Substitutions in a nanobody directed at a GntR family regulator

The starting design was a 116-residue nanobody (VHH) modelled against a largely helical surface of a GntR family transcriptional regulator from Peptococcus. All structures and outcomes described here were computed rather than measured, and real binding may differ.

Target sequence: MILIDQRSRVPIYEQIQENFEMLVLTGALKRDEQLPGVRTLAKELAINPNTIAKAYQLMEVAGIIYSLPGRGSFIALTADELRQRHRPQALQKFREVTFHLKEVGVAETEARAEVSRIYASPSEGRDKNDSRSESDEKI

Starting design: EVQLVESGGGQVETGGSLRLSCQASGSISSFKMLAWFRQRPGKEREFVATILNMGNFKTYGSSVKGRFTISRDNAKSTVYLQMNSLKPEDTAVYYCYARGKYYYSWGQGTQVTVSS

This is the structural model for those sequences.
Amino acid sequence: MILIDQRSRVPIYEQIQENFEMLVLTGALKRDEQLPGVRTLAKELAINPNTIAKAYQLMEVAGIIYSLPGRGSFIALTADELRQRHRPQALQKFREVTFHLKEVGVAETEARAEVSRIYASPSEGRDKNDSRSESDEKI
Amino acid sequence: EVQLVESGGGQVETGGSLRLSCQASGSISSFKMLAWFRQRPGKEREFVATILNMGNFKTYGSSVKGRFTISRDNAKSTVYLQMNSLKPEDTAVYYCYARGKYYYSWGQGTQVTVSS
Repeated sequence: MILIDQRSRVPIYEQIQENFEMLVLTGALKRDEQLPGVRTLAKELAINPNTIAKAYQLMEVAGIIYSLPGRGSFIALTADELRQRHRPQALQKFREVTFHLKEVGVAETEARAEVSRIYASPSEGRDKNDSRSESDEKI
Repeated sequence: EVQLVESGGGQVETGGSLRLSCQASGSISSFKMLAWFRQRPGKEREFVATILNMGNFKTYGSSVKGRFTISRDNAKSTVYLQMNSLKPEDTAVYYCYARGKYYYSWGQGTQVTVSS
């Protein structure tokens, strides 16, 4: 099924961008820190350099990194700024999923209860340290 | 969802070494990111080291670069942190972190105390 293949095949350049964004959100890379060179990262990951270059190009268009000719590419955003960038997309996905809940007959009260469980008990079904993840979800 | 259990913490003198282990309850080969964080007394949790699933790419916090090494053993579902040349500033609770596609998990932490 094409939809199943589409969801199982995240393009590698998107995966690279997601990994760099994750590094920014967790504090592993800070604003103005230099990214690895395209060829260096391609060798480390055993990935086509053109794929790395595409990922860097897309991140630069999105304002996540900036490039200095002859110097390389650098992180453009703080973790907080990147979180603010993700908020509209996260809310839109939430609206889409909520519409689907309505379509399958989930009552509003049931949907609200699910939201409450997630916010009140982030460690439910996980180890007890997940409750501390609320302060780390900025990552 | 995967449970993470840290071990290997303890007391050590300045200049000493410790090796932390993080045992996962399931396979770690599918996680996007495996990492160590720490929380020093009175401070917020901070990044220490990570190993990405893609190509075993590793990066370190500036304060530990050159002294700490992250590694993993997928067959044992274990992540390691080798800590050398320890300083009193490294005293903290160290947490293992794993991030998958739809969730992330934290370990409960292990105390490392570096005496002067």

Residues were numbered sequentially along each chain, without an antibody numbering scheme. In the binder's CDR1, K32 formed a salt bridge with target E18 and lay against target M22, while M33 covered target M22 and T26. In CDR2, L52 met target N19 and L23, M54 met target I16 and L45, and F57 rested on target P36 and L41. R99 of CDR3 also leaned on target M22. From the framework, F37 touched target T26, and F47 lay over target G27 and A28. Each variant was built on, and compared with, the best design at that point, termed the parent sequence.

1. Y103→F left predicted binding essentially unchanged. Neither ring made a lasting contact with the target from this CDR3 position, so the hydroxyl appeared to matter little, although the binder's placement shifted. The starting design remained the parent sequence.

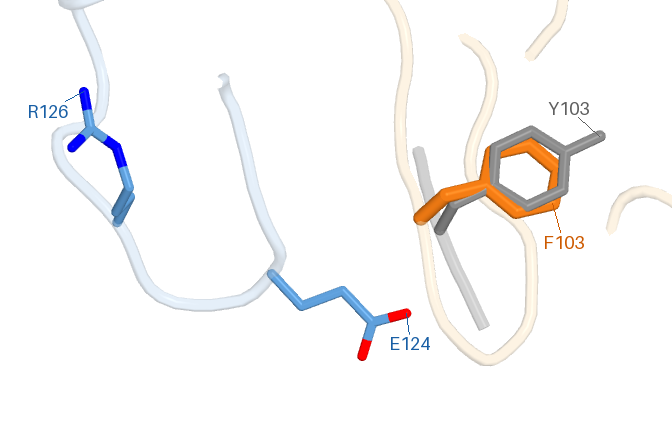
Y103→F is shown with target E124 and R126, with the old side chain in gray, the new one in orange and target residues in blue. Each close-up shows one of several predicted models, with close polar atoms joined by dashes; the text follows the consensus of the predictions, so the two can differ.

2. T59→A + R99→L + Y102→D produced a large predicted loss and was discarded. In the parent sequence, T59 of CDR2 grazed target L23 and A28, R99 lay against target M22, and Y102 of CDR3 had no stable partner. The variant could not be placed reliably on the target, and the loss could not be assigned to any one substitution.

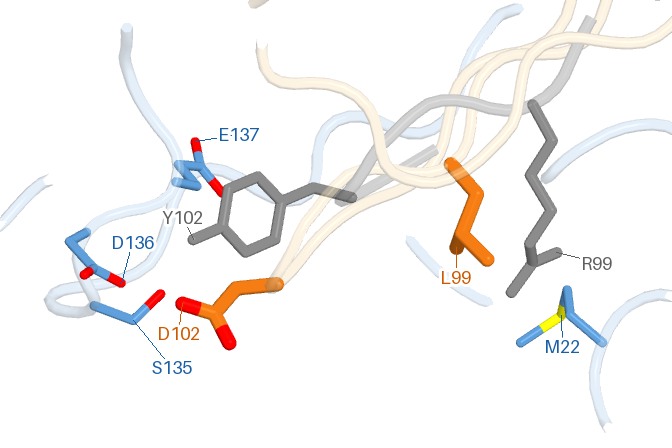
R99→L + Y102→D is shown with target M22, S135, D136 and E137.

3. L52→V + R99→S + S105→R came out far behind in the prediction and was dropped. It shortened L52, which had touched target N19 and L23, and R99, which had touched target M22; S105 in CDR3 had made no regular contact. No dependable complex emerged. Removal of R99 was shared with the previous variant, which suggested a role for the arginine without isolating it.

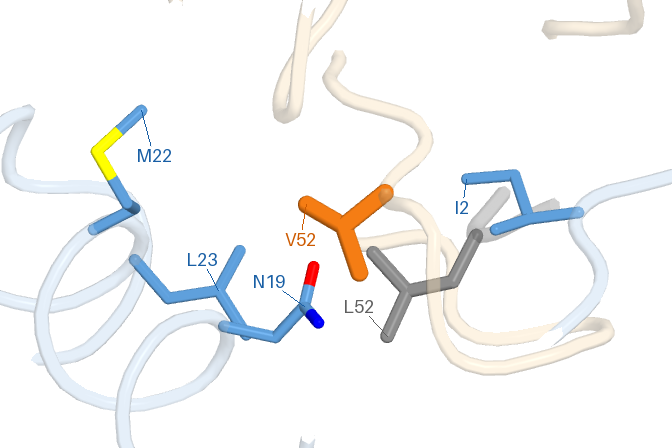
L52→V is shown with target I2, N19, M22 and L23.

4. F57→Y was computed to be roughly neutral. The binder moved, but tyrosine rested on target P36 and L41 as phenylalanine had, suggesting that their common ring supplied the contact. The parent sequence was retained.

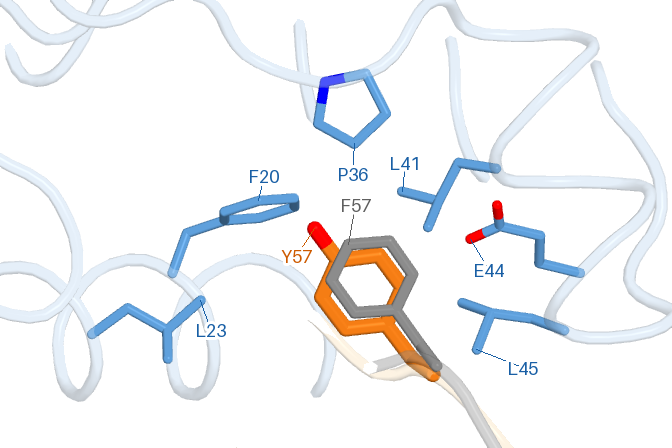
F57→Y is shown with target residues including P36, L41, E44 and L45.

5. N53→K + F57→Y + Y104→H gave a predicted gain and became the parent sequence. In a shifted complex, Y57 reached target E44 as well as P36 and L41. Whereas Y104 in CDR3 had lacked a stable partner, H104 lay against target S123 and E124 and hydrogen-bonded to the S123 backbone. Position 53 in CDR2 made no lasting contact before or after, and binder K32 lost its salt bridge to target E18. The compact, polar histidine ring offered a plausible explanation, but it was not tested alone.

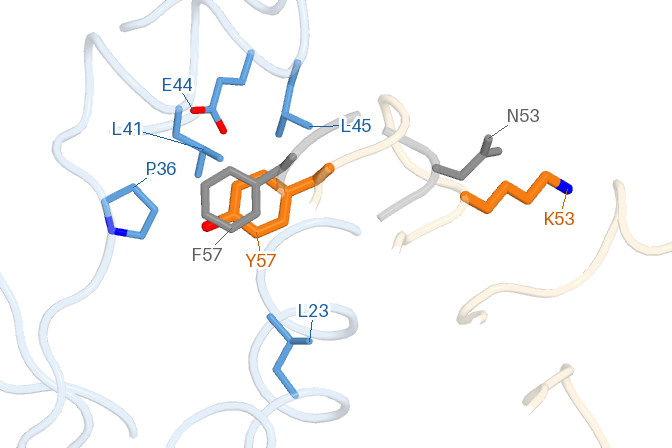
N53→K + F57→Y is shown with target L23, P36, L41, E44 and L45.

6. M33→Q + G55→Y + Y97→S was predicted to bind more weakly and was not kept. Q33 preserved the contacts with target M22 and T26 and added a hydrogen bond to the latter. In CDR2, G55 had only brushed target E44 and L45, whereas Y55 met target I2, L3, I4, L45 and I47 and made a backbone-to-backbone hydrogen bond with L3. In CDR3, however, S97 gave up the contact of Y97 with target E124, and Y57 left target P36 as the binder moved. These losses may have outweighed the additions, but the three effects could not be separated.

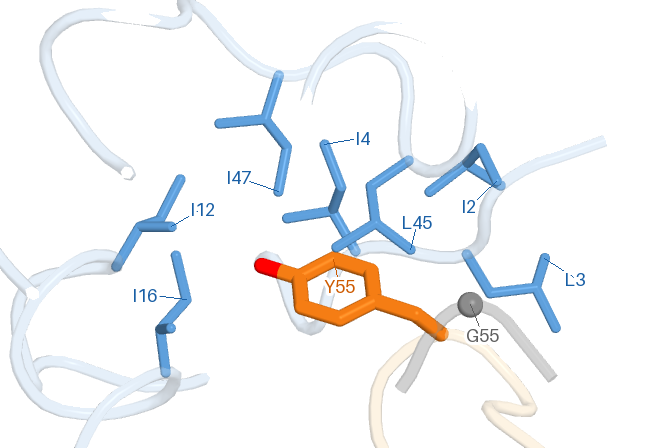
G55→Y is shown with target residues including I2, L3, I4, L45 and I47.

7. Y57→V was computed to be unfavorable, and Y57 stayed. The tyrosine had spanned target P36, L41 and E44, while the valine variant had no reliable placement. Since phenylalanine and tyrosine had performed alike, this site probably needed the reach and flat face of an aromatic ring.

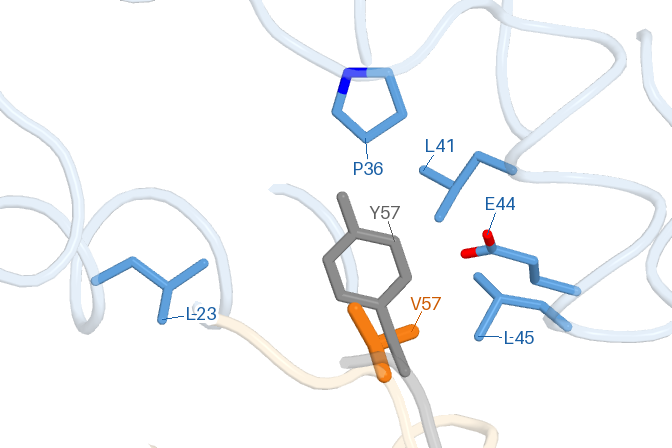
Y57→V is shown with target L23, P36, L41, E44 and L45.

8. With M54→F, the nanobody was predicted to bind more tightly. Methionine had by now been touching target Q15, I16, N19 and L45; phenylalanine kept these partners and added target I4 and I47. A broad, rigid ring presumably filled this partly hydrophobic site better than a flexible chain. F54 was carried forward.

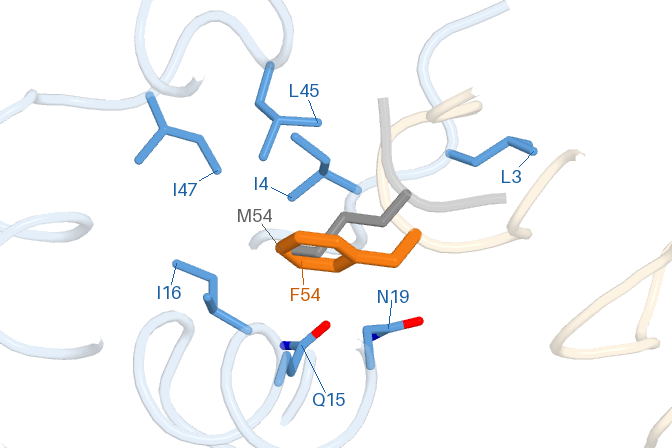
M54→F is shown with target residues including I4, Q15, I16, N19, L45 and I47.

9. T50→E led to a large predicted loss and was rejected. T50 in CDR2 had made only glancing contact with target L23, and the variant yielded no trustworthy complex. A longer, charged side chain may have been hard to accommodate beside that leucine, though the contacts alone did not explain the size of the effect.

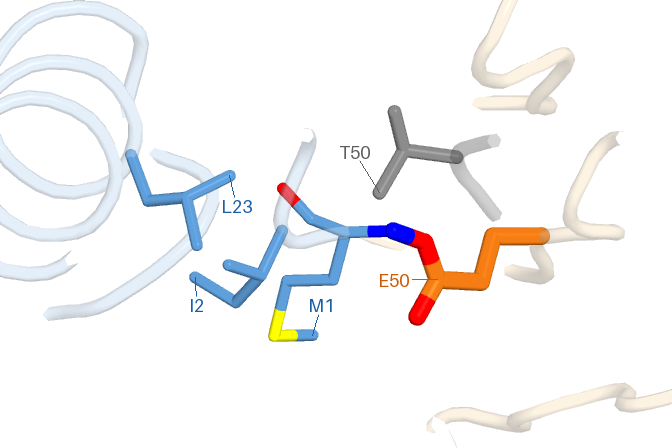
T50→E is shown with target M1, I2 and L23.

10. G55→I was expected to make a much weaker binder and was set aside. Glycine had skimmed target L3, I4 and L45. Isoleucine settled against target L45, but the binder shifted and neighboring F54 lost target I16, N19 and L45. A side chain branched close to the backbone may have disturbed the way the loop presented F54.

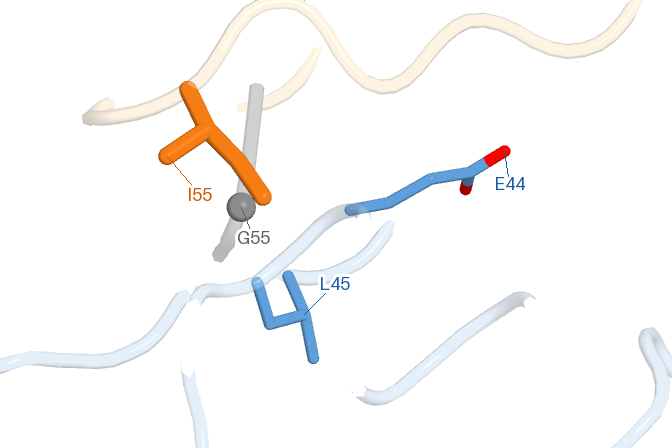
G55→I is shown with target E44 and L45, with the earlier binder superimposed on the new placement.

11. G55→Y came out ahead in the prediction and entered the parent sequence. The faint contacts of glycine gave way to a ring lying on target L45 and I47, and in the adjusted complex binder R99 also reached target T26. Given the isoleucine result, shape seemed to matter more than hydrophobic bulk. The result also hinted that the accompanying substitutions had caused the loss in variant 6, although that variant lacked F54.

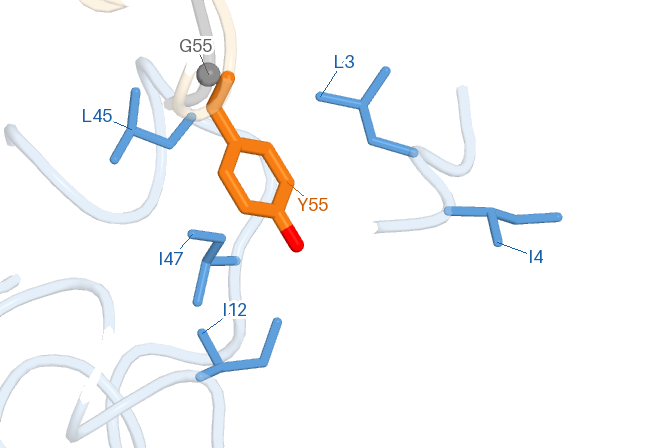
G55→Y is shown with target L3, I4, I12, L45 and I47.

12. F54→T + Y55→E + H104→N was computed to be strongly unfavorable and was not adopted. In the parent sequence, F54 had covered target Q15, I16 and N19 and shared target L45 and I47 with Y55. H104 had touched target S123 and hydrogen-bonded to the backbone of target P122 and E124 and to the E124 side chain. The variant could not be positioned with confidence. Replacing two rings with polar groups over a hydrophobic patch was a likely cause, though the histidine change may have contributed.

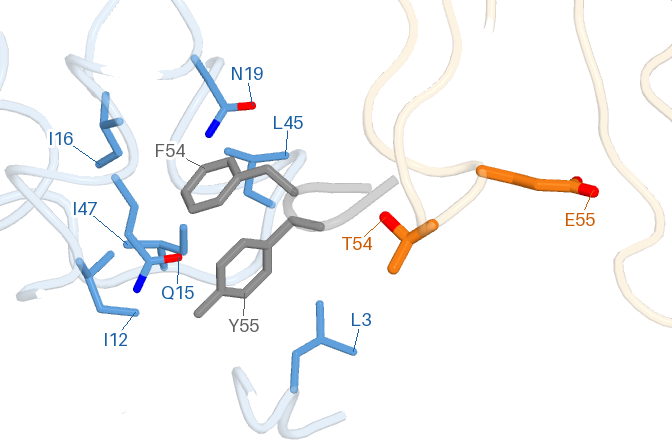
F54→T + Y55→E is superimposed on the parent complex, with target residues including Q15, I16, N19, L45 and I47.

13. The reversion F54→M brought a large predicted loss, so F54 was retained. The binder shifted, and methionine held target Q15, I16 and N19 but not L45 or I47. This agreed with variant 8 and suggested that the ring served to bridge the two groups of target residues, perhaps more critically with Y55 beside it.

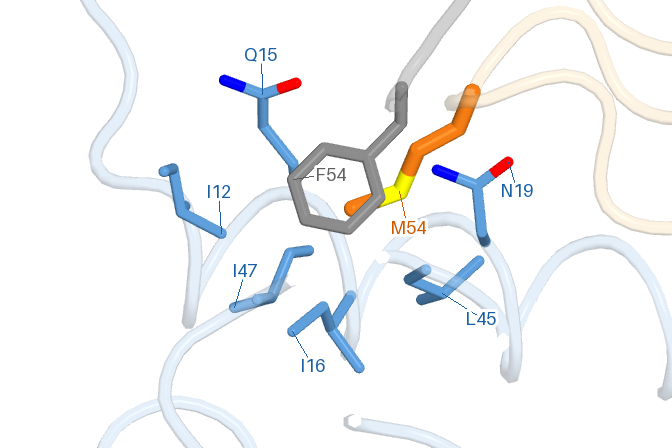
F54→M is shown with target I12, Q15, I16, N19, L45 and I47.

14. F54→I fell far behind in the prediction and was discarded. Isoleucine likewise kept target Q15, I16 and N19 while losing L45 and I47, and binder R99 parted from target T26 as the complex rearranged. Hydrophobicity without the span of the ring appeared insufficient.

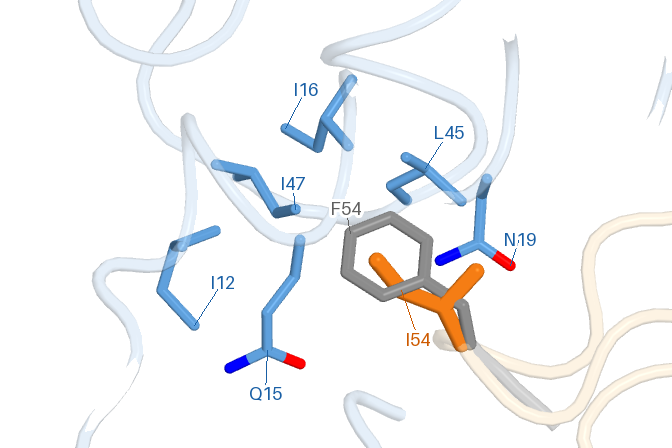
F54→I is shown with target I12, Q15, I16, N19, L45 and I47.

15. With Y97→D, predicted binding was much weaker, and the parent sequence stood. Y97 had hydrogen-bonded to target E124, and no credible complex was obtained with aspartate. The shorter side chain probably could not replace that bond, and its negative charge may have repelled the glutamate.

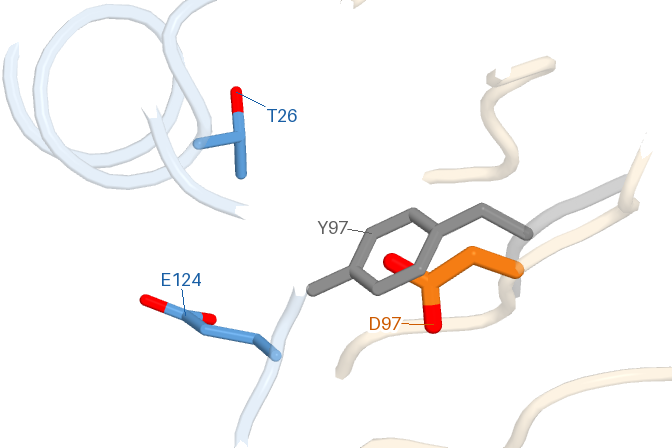
Y97→D is shown with target T26 and E124.

16. Y55→T was computed to be highly unfavorable and was rejected. It removed the ring that had covered target L45 and I47, leaving the binder's position uncertain. Threonine, like isoleucine, branches at the β-carbon, so the loop may have tolerated that shape poorly.

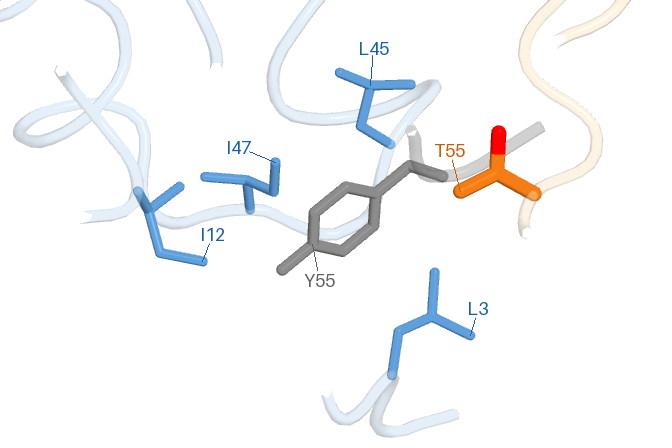
Y55→T is superimposed on the parent complex, with target L3, I12, L45 and I47.

17. L52→I + Y55→T + H104→N was expected to be a far weaker binder and was not kept. I52 retained the leucine's contacts with target N19 and L23. T55 left target L45 and I47 for I2 and L3, with a backbone-to-backbone hydrogen bond to target M1. N104 kept a bond to the target P122 backbone but exchanged target S123 and E124 for hydrogen bonds to S121. In the shifted complex, binder W106 gained packing and a hydrogen bond at target P122, while F54 lost target Q15, I16 and N19. The new bonds apparently did not compensate for the displaced CDR2 packing, consistent with the effect of Y55→T alone.

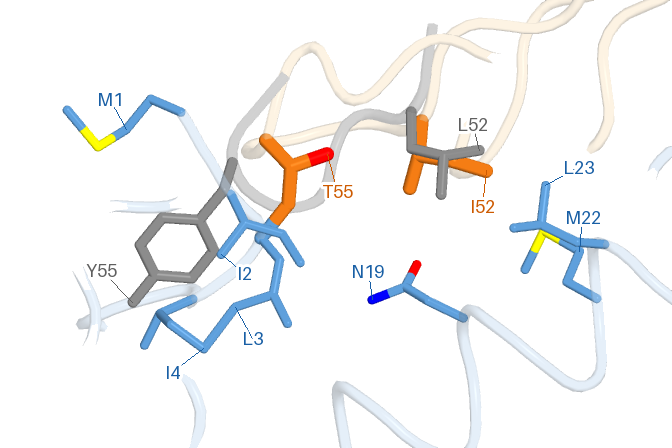
L52→I + Y55→T is shown with target residues including M1, I2, L3, N19 and L23.

The best design overall was variant 11, which carried N53→K + M54→F + G55→Y + F57→Y + Y104→H. It came out far ahead of the starting design in the prediction, and its interface was modelled with moderate confidence.

Final design: EVQLVESGGGQVETGGSLRLSCQASGSISSFKMLAWFRQRPGKEREFVATILKFYNYKTYGSSVKGRFTISRDNAKSTVYLQMNSLKPEDTAVYYCYARGKYYHSWGQGTQVTVSS

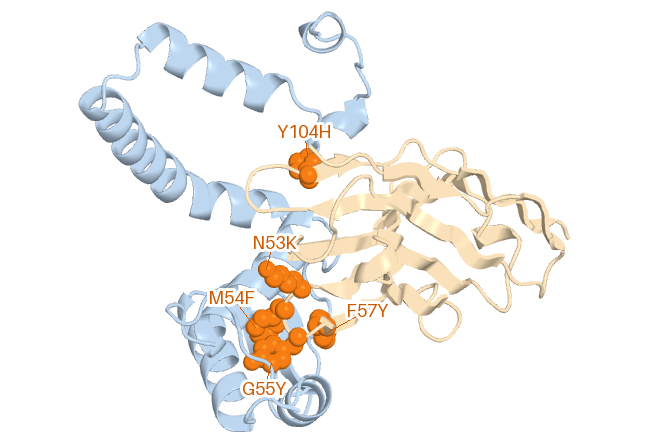
The whole final complex is shown with the target in pale blue, the binder in pale orange and the side chains that differ from the start as orange spheres.

Against this target, the predictions favored an aromatic CDR2 gathered around target L45. Binder position 54 did best with phenylalanine, which linked target Q15, I16 and N19 to L45 and I47. Position 55 did best with tyrosine over target L45 and I47, and position 57 preferred a ring, finally a tyrosine on target L41, E44 and L45. Supporting contacts persisted from the start: binder L52 on target N19 and L23, F47 on target A28, and K32, M33 and R99 around target M22. A second, polar site centered on target E124, which took hydrogen bonds from binder Y97 and H104 and a salt bridge from R99, although the separate contributions of H104 and R99 were not established.

The predictions disfavored methionine at binder position 54, β-branched residues at 54, 55 and 57, and acidic residues at 50 and 97. New contacts with the target's N-terminus did not ensure a predicted gain, and both variants that pulled F54 away from target I16 and N19 were expected to bind much more weakly.